The starting design was a 90-residue minibinder whose three helices lay against a largely helical surface of the F0F1 ATP synthase delta subunit from Cerasicoccus.

Target sequence, possibly a single domain of the subunit: MAKDKQLKDFAKKLVTLSLDEDGQASSDRVSAVLEALAQEPPSNYKQLLKQYAHYLEVEIARGTAKVEFAGPLGANQLAEIEQKFTKEYNRKIVATTEENPKLIAGVRVTVGDDVYDASVATRLAQLELNVT

Starting binder sequence: MSEEEIREEVRKENKKLYEYYFGKPEDDDDINPEELYELLRSVAPTGSGGPLELVYAFIEALEEKYKKKRKKKKKKKRGKFDFIDELEED

A model of the two together, with the target as the first chain:
């Protein structure tokens, strides 16, 4: 049996412990996980922590809608985005925002590996492709 | 759930998972639980960052401490184990 596989499986279980009822990472739970590991550290605790951070980052991204925007973006629009993706993914999705002027206008939403682009920049690029 | 209830729940579940994957805790001369706990507390109260930032801060602090401890232990091991290796040779 490979120790690397056991380490990965344990790290994934620790990530599950780090999630609240909505599937969102909780600072209280993450702190509790780190405290528990500090009290009884496995011999590979450094590698374990790196694996834990990796899988935690992936899981946070699955529950986060990264909203890139150009132009106005109001709190009502963010709430609608959260509700739409919460329904579509059948789990709580929390939005974060980042301004990206390269979009020209509109939004681009990334959830995990999925990208949903409703920007002017993408529409202009699609028009250029249709010319051919 | 209160913060204390969350902490106790996670502690219990972590212990179950730990024993399932690794069995009973082993003593490791490179690992001092009290030092790890102090290190964790030194990074935990410093910021209002998210849960992932806490984990990365802890890892960075550990890597700095591990570098110093690894260099110190290599010097001790080399002198100490040279004698022991000679005794085990037939």
């Amino acid at each position: 049996m490979a120790k690397d596989k056991q380490l990965k499986d344990f790290a994934k279980k620790l990530v599950t412990l780090s999630l609240d009822e909505d599937g969102q990472a909780s600072s209280d739970r993450v702190s509790a996980v780190l405290e528990a590991l500090a009290q009884e550290p496995p011999s590979n605790y450094k590698q374990l922590l790196k694996q834990y951070a990796h899988y935690l980052e992936v899981e946070i991204a699955r529950g986060t809608a990264k909203v890139e925007f150009a132009g106005p973006l109001g709190a009502n629009q963010l709430a609608e985005i959260e509700q739409k993706f919460t329904k579509e993914y059948n789990r709580k999705i929390v939005a974060t925002t980042e301004e990206n002027p390269k979009l020209i206008a509109g939004v681009r939403v990334t959830v995990g590996d999925d990208v949903y682009d409703a920007s002017v920049a993408t529409r202009l690029a699609q028009l250029e492709l249709n010319v051919t | 759930m209160s913060e204390e209830e969350i902490r106790e729940e996670v502690r219990k579940e972590n212990k179950k998972l730990y024993e399932y994957y690794f069995g009973k805790p082993e003593d490791d001369d490179d690992i001092n639980p009290e030092e790890l706990y102090e290190l964790l507390r030194s990074v935990a109260p410093t910021g209002s960052g998210g849960p992932l930032e806490l984990v990365y801060a802890f890892i960075e602090a550990l890597e700095e401490k591990y570098k110093k401890k690894r260099k110190k232990k290599k010097k001790k091991k080399r002198g100490k184990f040279d004698f022991i290796d000679e005794l085990e040779e037939d």

Nothing was measured in the laboratory: every structure was predicted, and every effect was judged by computation.

Binder helix 1 ran from the target's D28 and R29 to its F10, which was surrounded by the binder's L17, Y18, Y21 and F22. Along the way, binder R7 and E9 formed salt bridges with target E35 and R29. Helix 2 covered the target's L34, E35, A38 and P41. Helix 3 laid mostly nonpolar side chains along the target from Y45 to E57, and also reached target V30 and L34. Each variant was built on and compared with the current lead, initially this design.

## Variant 1: F58->M

The swap F58->M, in helix 3, left predicted binding essentially unchanged. The phenylalanine had rested against target L34 and L49, whereas methionine reached target Y45. One nonpolar contact apparently substituted for the others, and the swap was not kept.

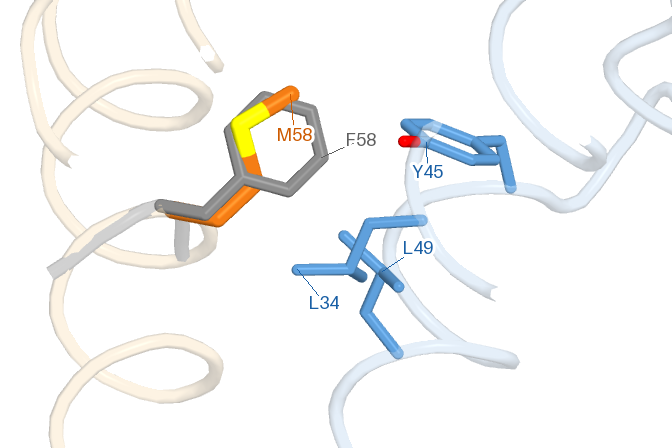
F58->M, with the old side chain in gray, the new one in orange, and target L34, Y45 and L49 in blue. Here and below, any dashes link polar atoms that lie close in one sampled model; only those that persist from model to model count as bonds in the text.

## Variant 2: P25->K, P51->S

Together, P25->K and P51->S made little difference to predicted binding and were set aside. In the binder's loop, lysine lost the proline's faint contact with target E40. In helix 3, serine gave up packing against target A25 and S26 but stayed on V30 and hydrogen-bonded to S27, perhaps an even exchange.

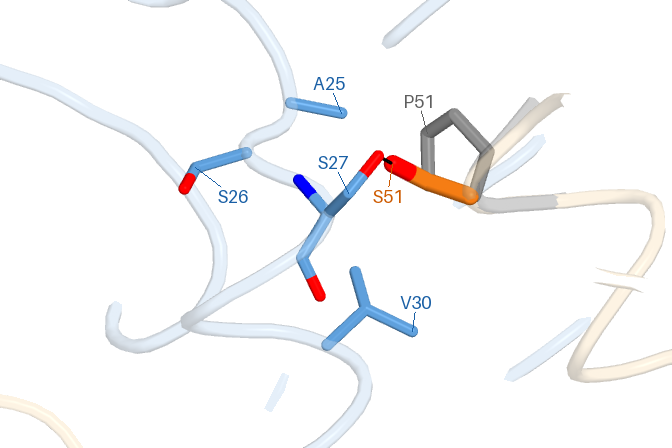
P51->S beside target A25, S26, S27 and V30.

## Variant 3: L40->N

L40->N was predicted to weaken binding and was discarded. This helix 2 leucine had covered target L34 and E35, and with asparagine the binder could not be placed reliably. A small polar amide is probably a poor partner for the target's nonpolar L34.

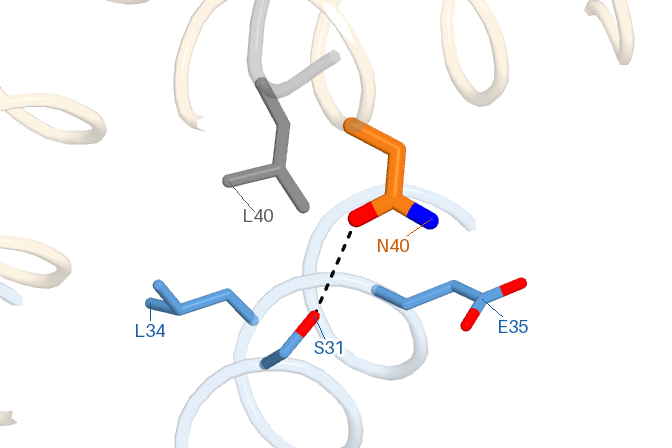
L40->N with target S31, L34 and E35.

## Variant 4: I31->T

Predicted binding held steady with the loop swap I31->T. Threonine preserved the isoleucine's contact with target P41 and also met Y45. Both side chains branch close to the backbone, which may explain the tolerance. The starting design remained the current lead.

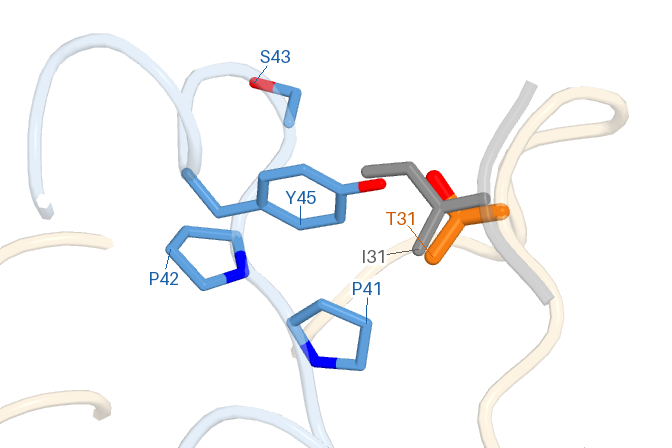
I31->T near target P41, P42, S43 and Y45.

## Variant 5: R7->W, Y37->F, L52->F, E63->M

The combination of R7->W, Y37->F, L52->F and E63->M was predicted to weaken binding greatly and was dropped. No dependable arrangement of the complex emerged. The swaps removed the charges that had paired with target E35 and K50, took a hydroxyl from the ring beside target E35, and enlarged the side chain facing target L56 and E57. Lost charge pairing or crowding could have been responsible.

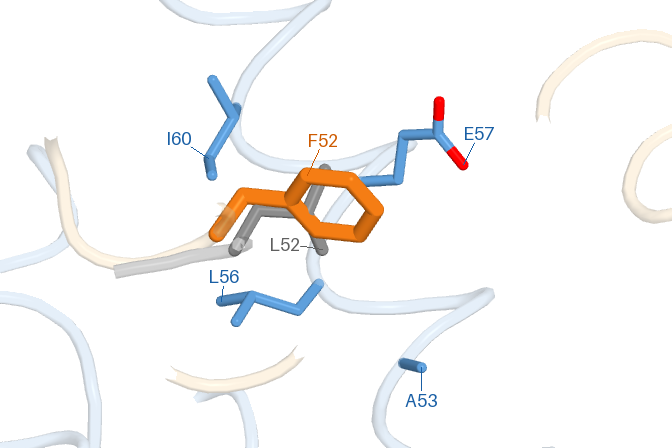
L52->F with target A53, L56, E57 and I60.

## Variant 6: L40->F

L40->F was predicted neither to strengthen nor to weaken binding appreciably, and leucine stayed. The ring still covered target L34 and E35 and extended to S31. Nearby, binder Y37 gained a hydrogen bond to target E35, while binder P33 left target Q39. Set beside the asparagine result, this suggested that nonpolar bulk mattered more at position 40 than exact shape.

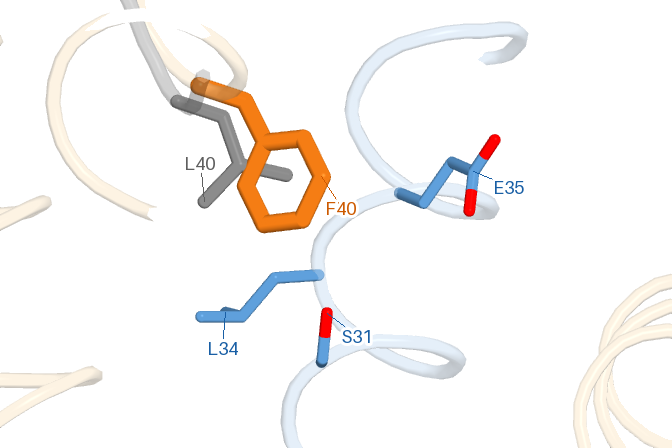
L40->F against target S31, L34 and E35.

## Variant 7: N14->V, I31->V, V55->D, E63->D

Predicted binding weakened sharply with N14->V, I31->V, V55->D and E63->D, none of which was retained. The binder's placement became uncertain, so only the old contacts offered clues. Binder V55 had nestled against target Y52 and A53, where burying a carboxylate would probably be costly. The other swaps, which faced target A36, P41 and K50, may also have contributed.

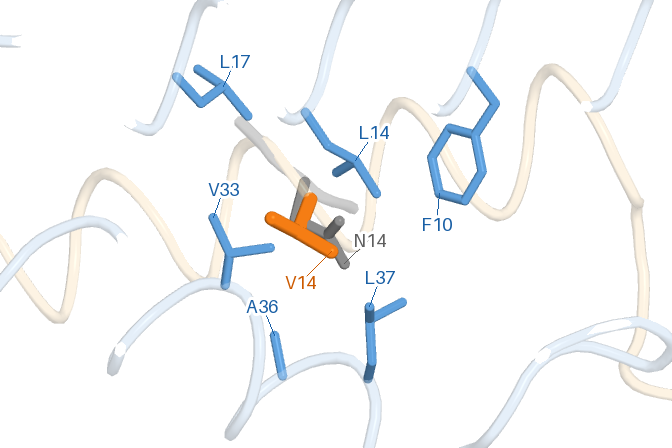
N14->V among target F10, L14, L17, V33, A36 and L37.

## Variant 8: P33->A, L54->H

The pair P33->A and L54->H was predicted to strengthen binding, and this variant became the current lead. In helix 2, alanine only grazed target Q39 and P41, where proline had packed. In helix 3, histidine met target S31 and L34, as leucine had. Binder Y37 gained target A38, and binder V55 took over from F58 on target L34. A polar ring may suit the neighbouring target serine, but the contacts did not clearly explain the gain or assign it to either swap.

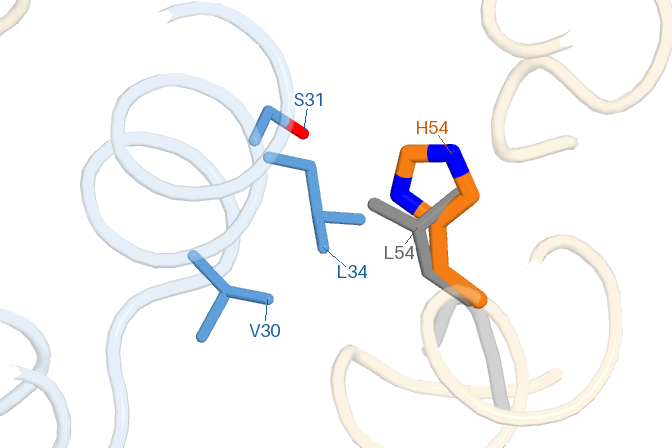
L54->H beside target V30, S31 and L34.

## Variant 9: P25->Y

On its own, P25->Y was predicted to strengthen binding, and it was carried forward. The loop proline had no lasting contact in the current lead, whereas tyrosine lay against target E40 and P41. Aromatic rings pack well on proline, and this added surface probably outweighed a contact lost between binder F22 and target L7. Lysine had found no partner here in variant 2, suggesting that length alone was insufficient.

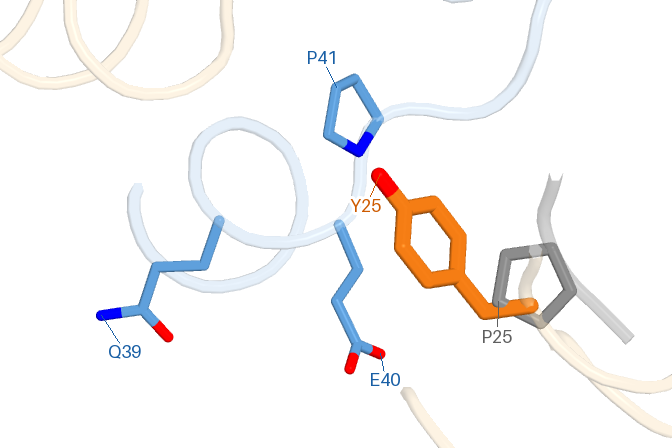
P25->Y next to target Q39, E40 and P41.

## Variant 10: I6->V

Shortening a helix 1 side chain with I6->V had no evident effect on predicted binding. Valine touched target D28 and R29 just as isoleucine had, so the extra carbon seemed dispensable. The current lead kept isoleucine.

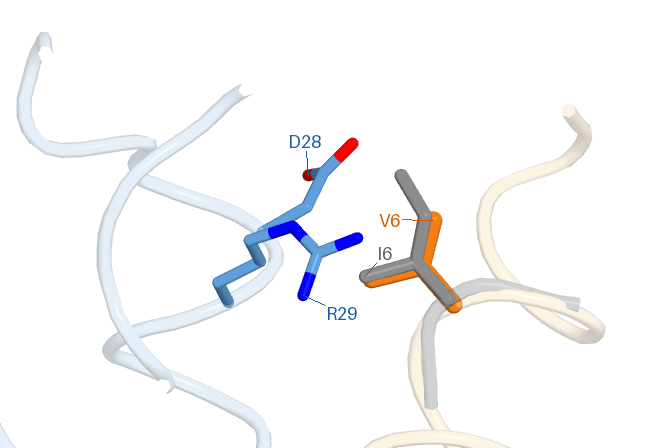
I6->V with target D28 and R29.

## Variant 11: Y18->L, P51->S, Y56->H, E89->Q

A large weakening of binding was predicted for Y18->L, P51->S, Y56->H and E89->Q, and the set was rejected. Leucine 18 held target P42 but lost F10. Histidine 56 merely brushed target A53 and E57, without the tyrosine's hydrogen bond to the latter. Serine 51 again bonded to target S27, and binder position 89 stayed free. Since the serine had been tolerated earlier, the two lost tyrosines were the likelier causes.

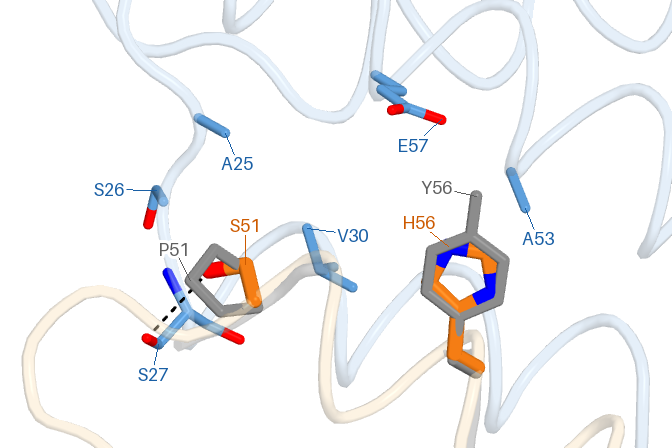
P51->S and Y56->H with target A25, S26, S27, V30, A53 and E57.

## Variant 12: Y18->L, F81->D, E86->K, E89->D

Combining Y18->L with F81->D, E86->K and E89->D was predicted to weaken binding, so the current lead stood. Binder Y18 had spanned target F10 and P42, but leucine only skimmed target S43. The other three positions had no stable contact before or after. This pointed toward position 18, although the charge changes near the binder's C terminus could have acted indirectly.

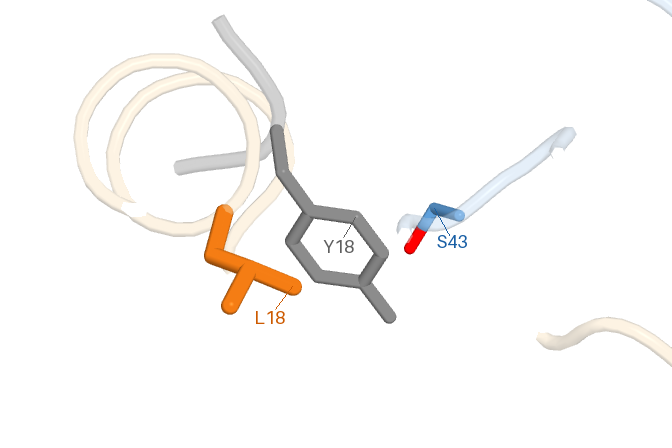
Y18->L near target S43, with the old binder laid onto the new pose.

## Variant 13: D30->E, A33->I, E86->D, E89->V

The swaps D30->E, A33->I, E86->D and E89->V were predicted to strengthen binding, and all four entered the current lead. Only position 33 touched the target: alanine had by then settled on target P41, and isoleucine covered both Q39 and P41. Binder Y37 meanwhile lost target A38. Fuller packing by isoleucine was a plausible explanation, though no variant separated it from its companions.

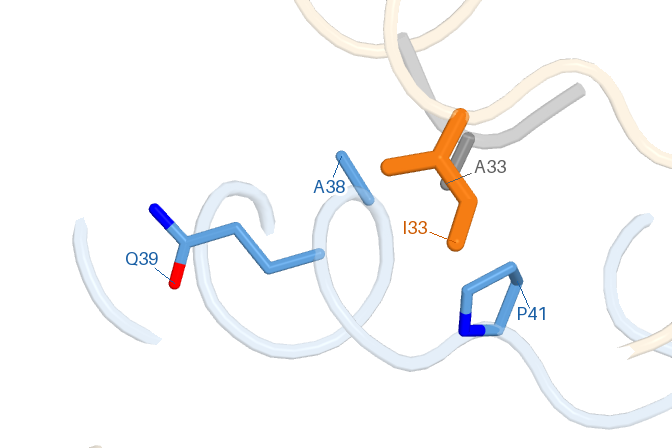
A33->I against target A38, Q39 and P41.

## Variant 14: E13->M, Y21->K, H54->L, E64->A

With E13->M, Y21->K, H54->L and E64->A, binding was predicted to weaken severely, and the variant was abandoned. Lysine 21 lost the tyrosine's packing on target Q6, D9, F10 and K13, making only a backbone hydrogen bond to target K3. Leucine 54 could not form the hydrogen bond that histidine made to target S31 in the current lead. Binder position 64 remained out of contact. The pose shifted, and although methionine 13 spread over target F10, K13, L14 and L17, its wider packing evidently did not rescue the set.

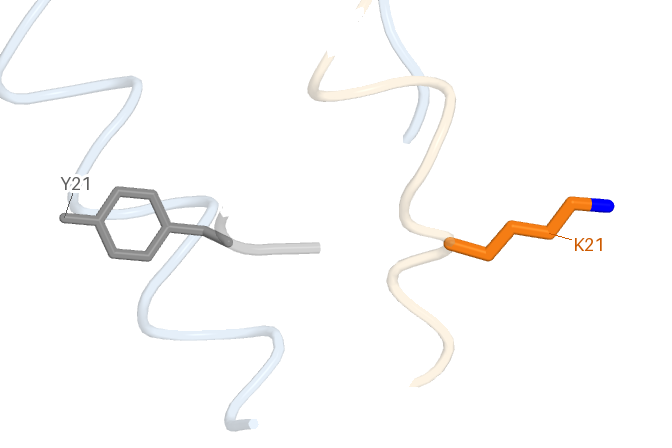
Y21->K, with the old binder laid onto the new pose and no target residue close enough to draw.

## Variant 15: L17->Y, Y66->N

The binder swaps L17->Y and Y66->N were predicted to weaken binding substantially and went no further. The leucine had fitted against target F10 and K13, whereas tyrosine, in a displaced pose, met target Q6, L7, F10 and P42 and hydrogen-bonded to the backbone of S43. Asparagine 66 replaced packing on target K46 with a hydrogen bond. Binder E9 also lost its salt bridge to target R29. The larger ring at position 17 may not have fitted the original arrangement, but neither swap was tested alone.

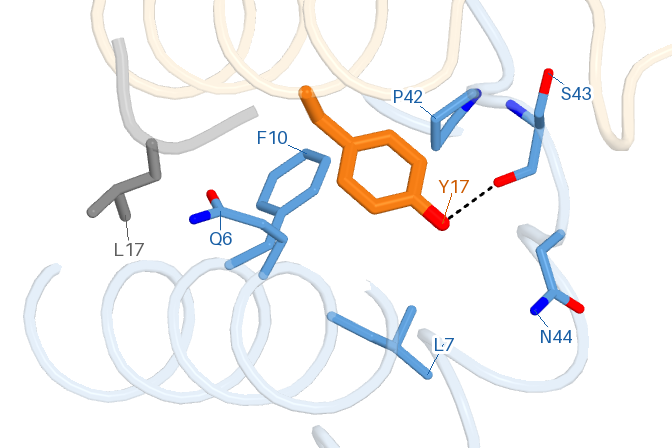
L17->Y among target Q6, L7, F10, P42 and S43, with the old binder laid onto the new pose.

## Variant 16: Y18->L, Y37->T

Pairing Y18->L with Y37->T greatly weakened predicted binding, and both tyrosines stayed. This time leucine 18 retained target F10 and P42 and added E40. Threonine 37 lost the ring's packing on target E35 and Q39, scarcely reaching A38, and binder V10 left target R29. The loss at position 37 probably mattered, though every variant carrying Y18->L had fared poorly, always alongside other swaps.

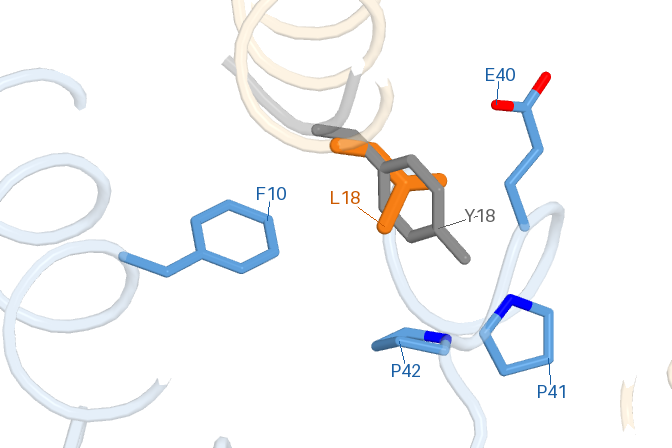
Y18->L with target F10, E40, P41 and P42.

## Variant 17: Y21->A

The single swap Y21->A was predicted to weaken binding sharply and was not adopted. Tyrosine had lain across target Q6, D9, F10 and K13, with a backbone hydrogen bond to Q6, and alanine maintained none of this. Even the far end of helix 1 moved, with binder I6 passing from target D28 to A32 and V33. The ring therefore appeared to help hold the whole helix in register.

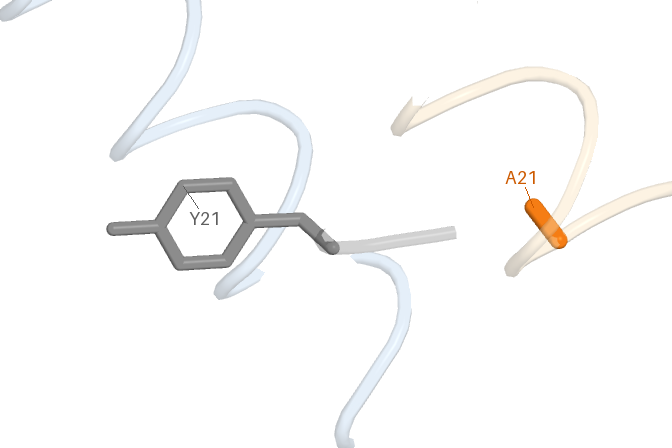
Y21->A, with the old binder superposed on the new pose and no target residue near enough to show.

## Variant 18: F22->Y, A44->R

Much weaker binding was predicted for F22->Y with A44->R, leaving the current lead in place. Phenylalanine 22 had touched target F10, but tyrosine found no stable partner. Arginine 44, at a previously free loop position, formed a salt bridge with target E35, while the pose moved and binder E9 parted from target R29. The added hydroxyl may have suited the nonpolar patch poorly, or the arginine may have drawn the binder out of position.

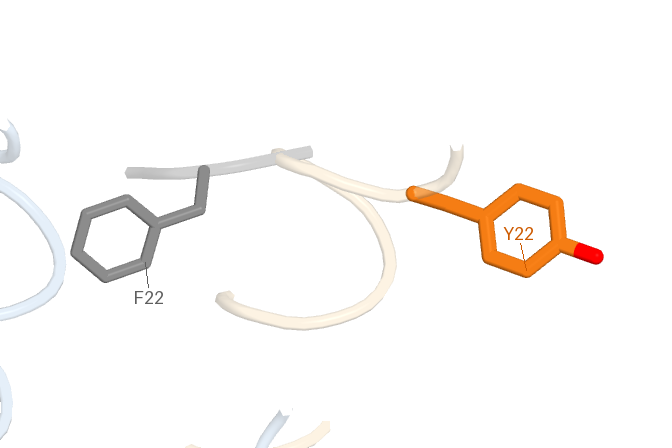
F22->Y, with the old binder overlaid on the new pose and no target residue within drawing range.

## Variant 19: Y21->K, D28->N, V55->L, I59->Q

Taken together, the binder swaps Y21->K, D28->N, V55->L and I59->Q were predicted to weaken binding greatly and were discarded. Lysine 21 left the patch around target F10 and only grazed target S43, which binder position 28 no longer reached. Leucine 55 preserved contact with target L34, Y52 and A53, but glutamine 59 loosened the packing on target L49 and K50. The pose shifted much as it had with Y21->A, implicating the lost tyrosine, possibly compounded by the polar glutamine.

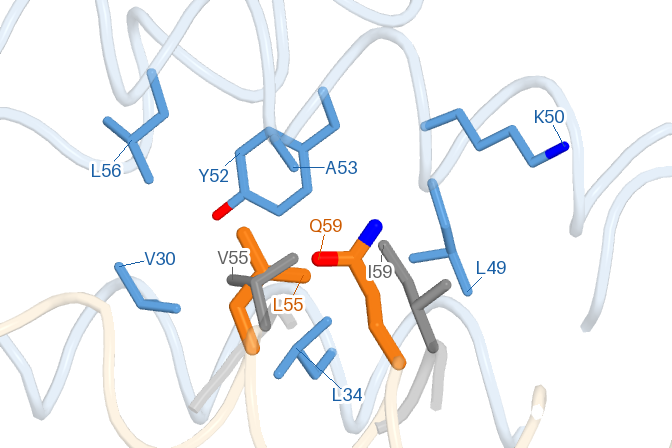
V55->L and I59->Q with target L34, L49, K50, Y52 and A53.

## The resulting design

The best design was variant 13, which carried P25->Y, D30->E, P33->I (by way of alanine), L54->H, E86->D and E89->V. Its interface was modelled with confidence, and its predicted binding was far stronger than that of the starting design.

Final binder sequence: MSEEEIREEVRKENKKLYEYYFGKYEDDDEINIEELYELLRSVAPTGSGGPLEHVYAFIEALEEKYKKKRKKKKKKKRGKFDFIDDLEVD

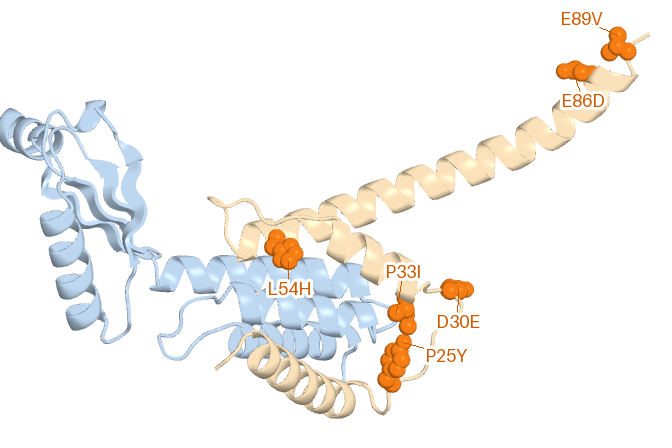
The final complex, with the target in pale blue, the binder in pale orange and the side chains that differ from the start as orange spheres.

The predictions favored a binder that enclosed target F10 with aromatic and nonpolar side chains. The evidence was most direct for binder Y21, while support for binder L17, Y18 and F22 came from combined swaps. Around target Q39 to P41, they favored tyrosine at binder position 25 and, less certainly, isoleucine at 33 and tyrosine at 37. Target L34 was best matched by a sizeable nonpolar residue at binder position 40, with histidine at 54 possibly helping through target S31. Along helix 3, the better designs kept aliphatic residues at 52, 55 and 59, and paired binder Y56 and E63 with target E57 and K50.

Binder positions 6, 31, 51 and 58 tolerated modest changes. The predictions argued against removing the ring at 21 or placing a small polar residue at 40 and, more tentatively, against polar or charged groups at 55 and 59, larger side chains at 17 and 22, and loss of the salt bridges. New contacts gave no net predicted benefit in any variant where helix 1 slipped from its original seat.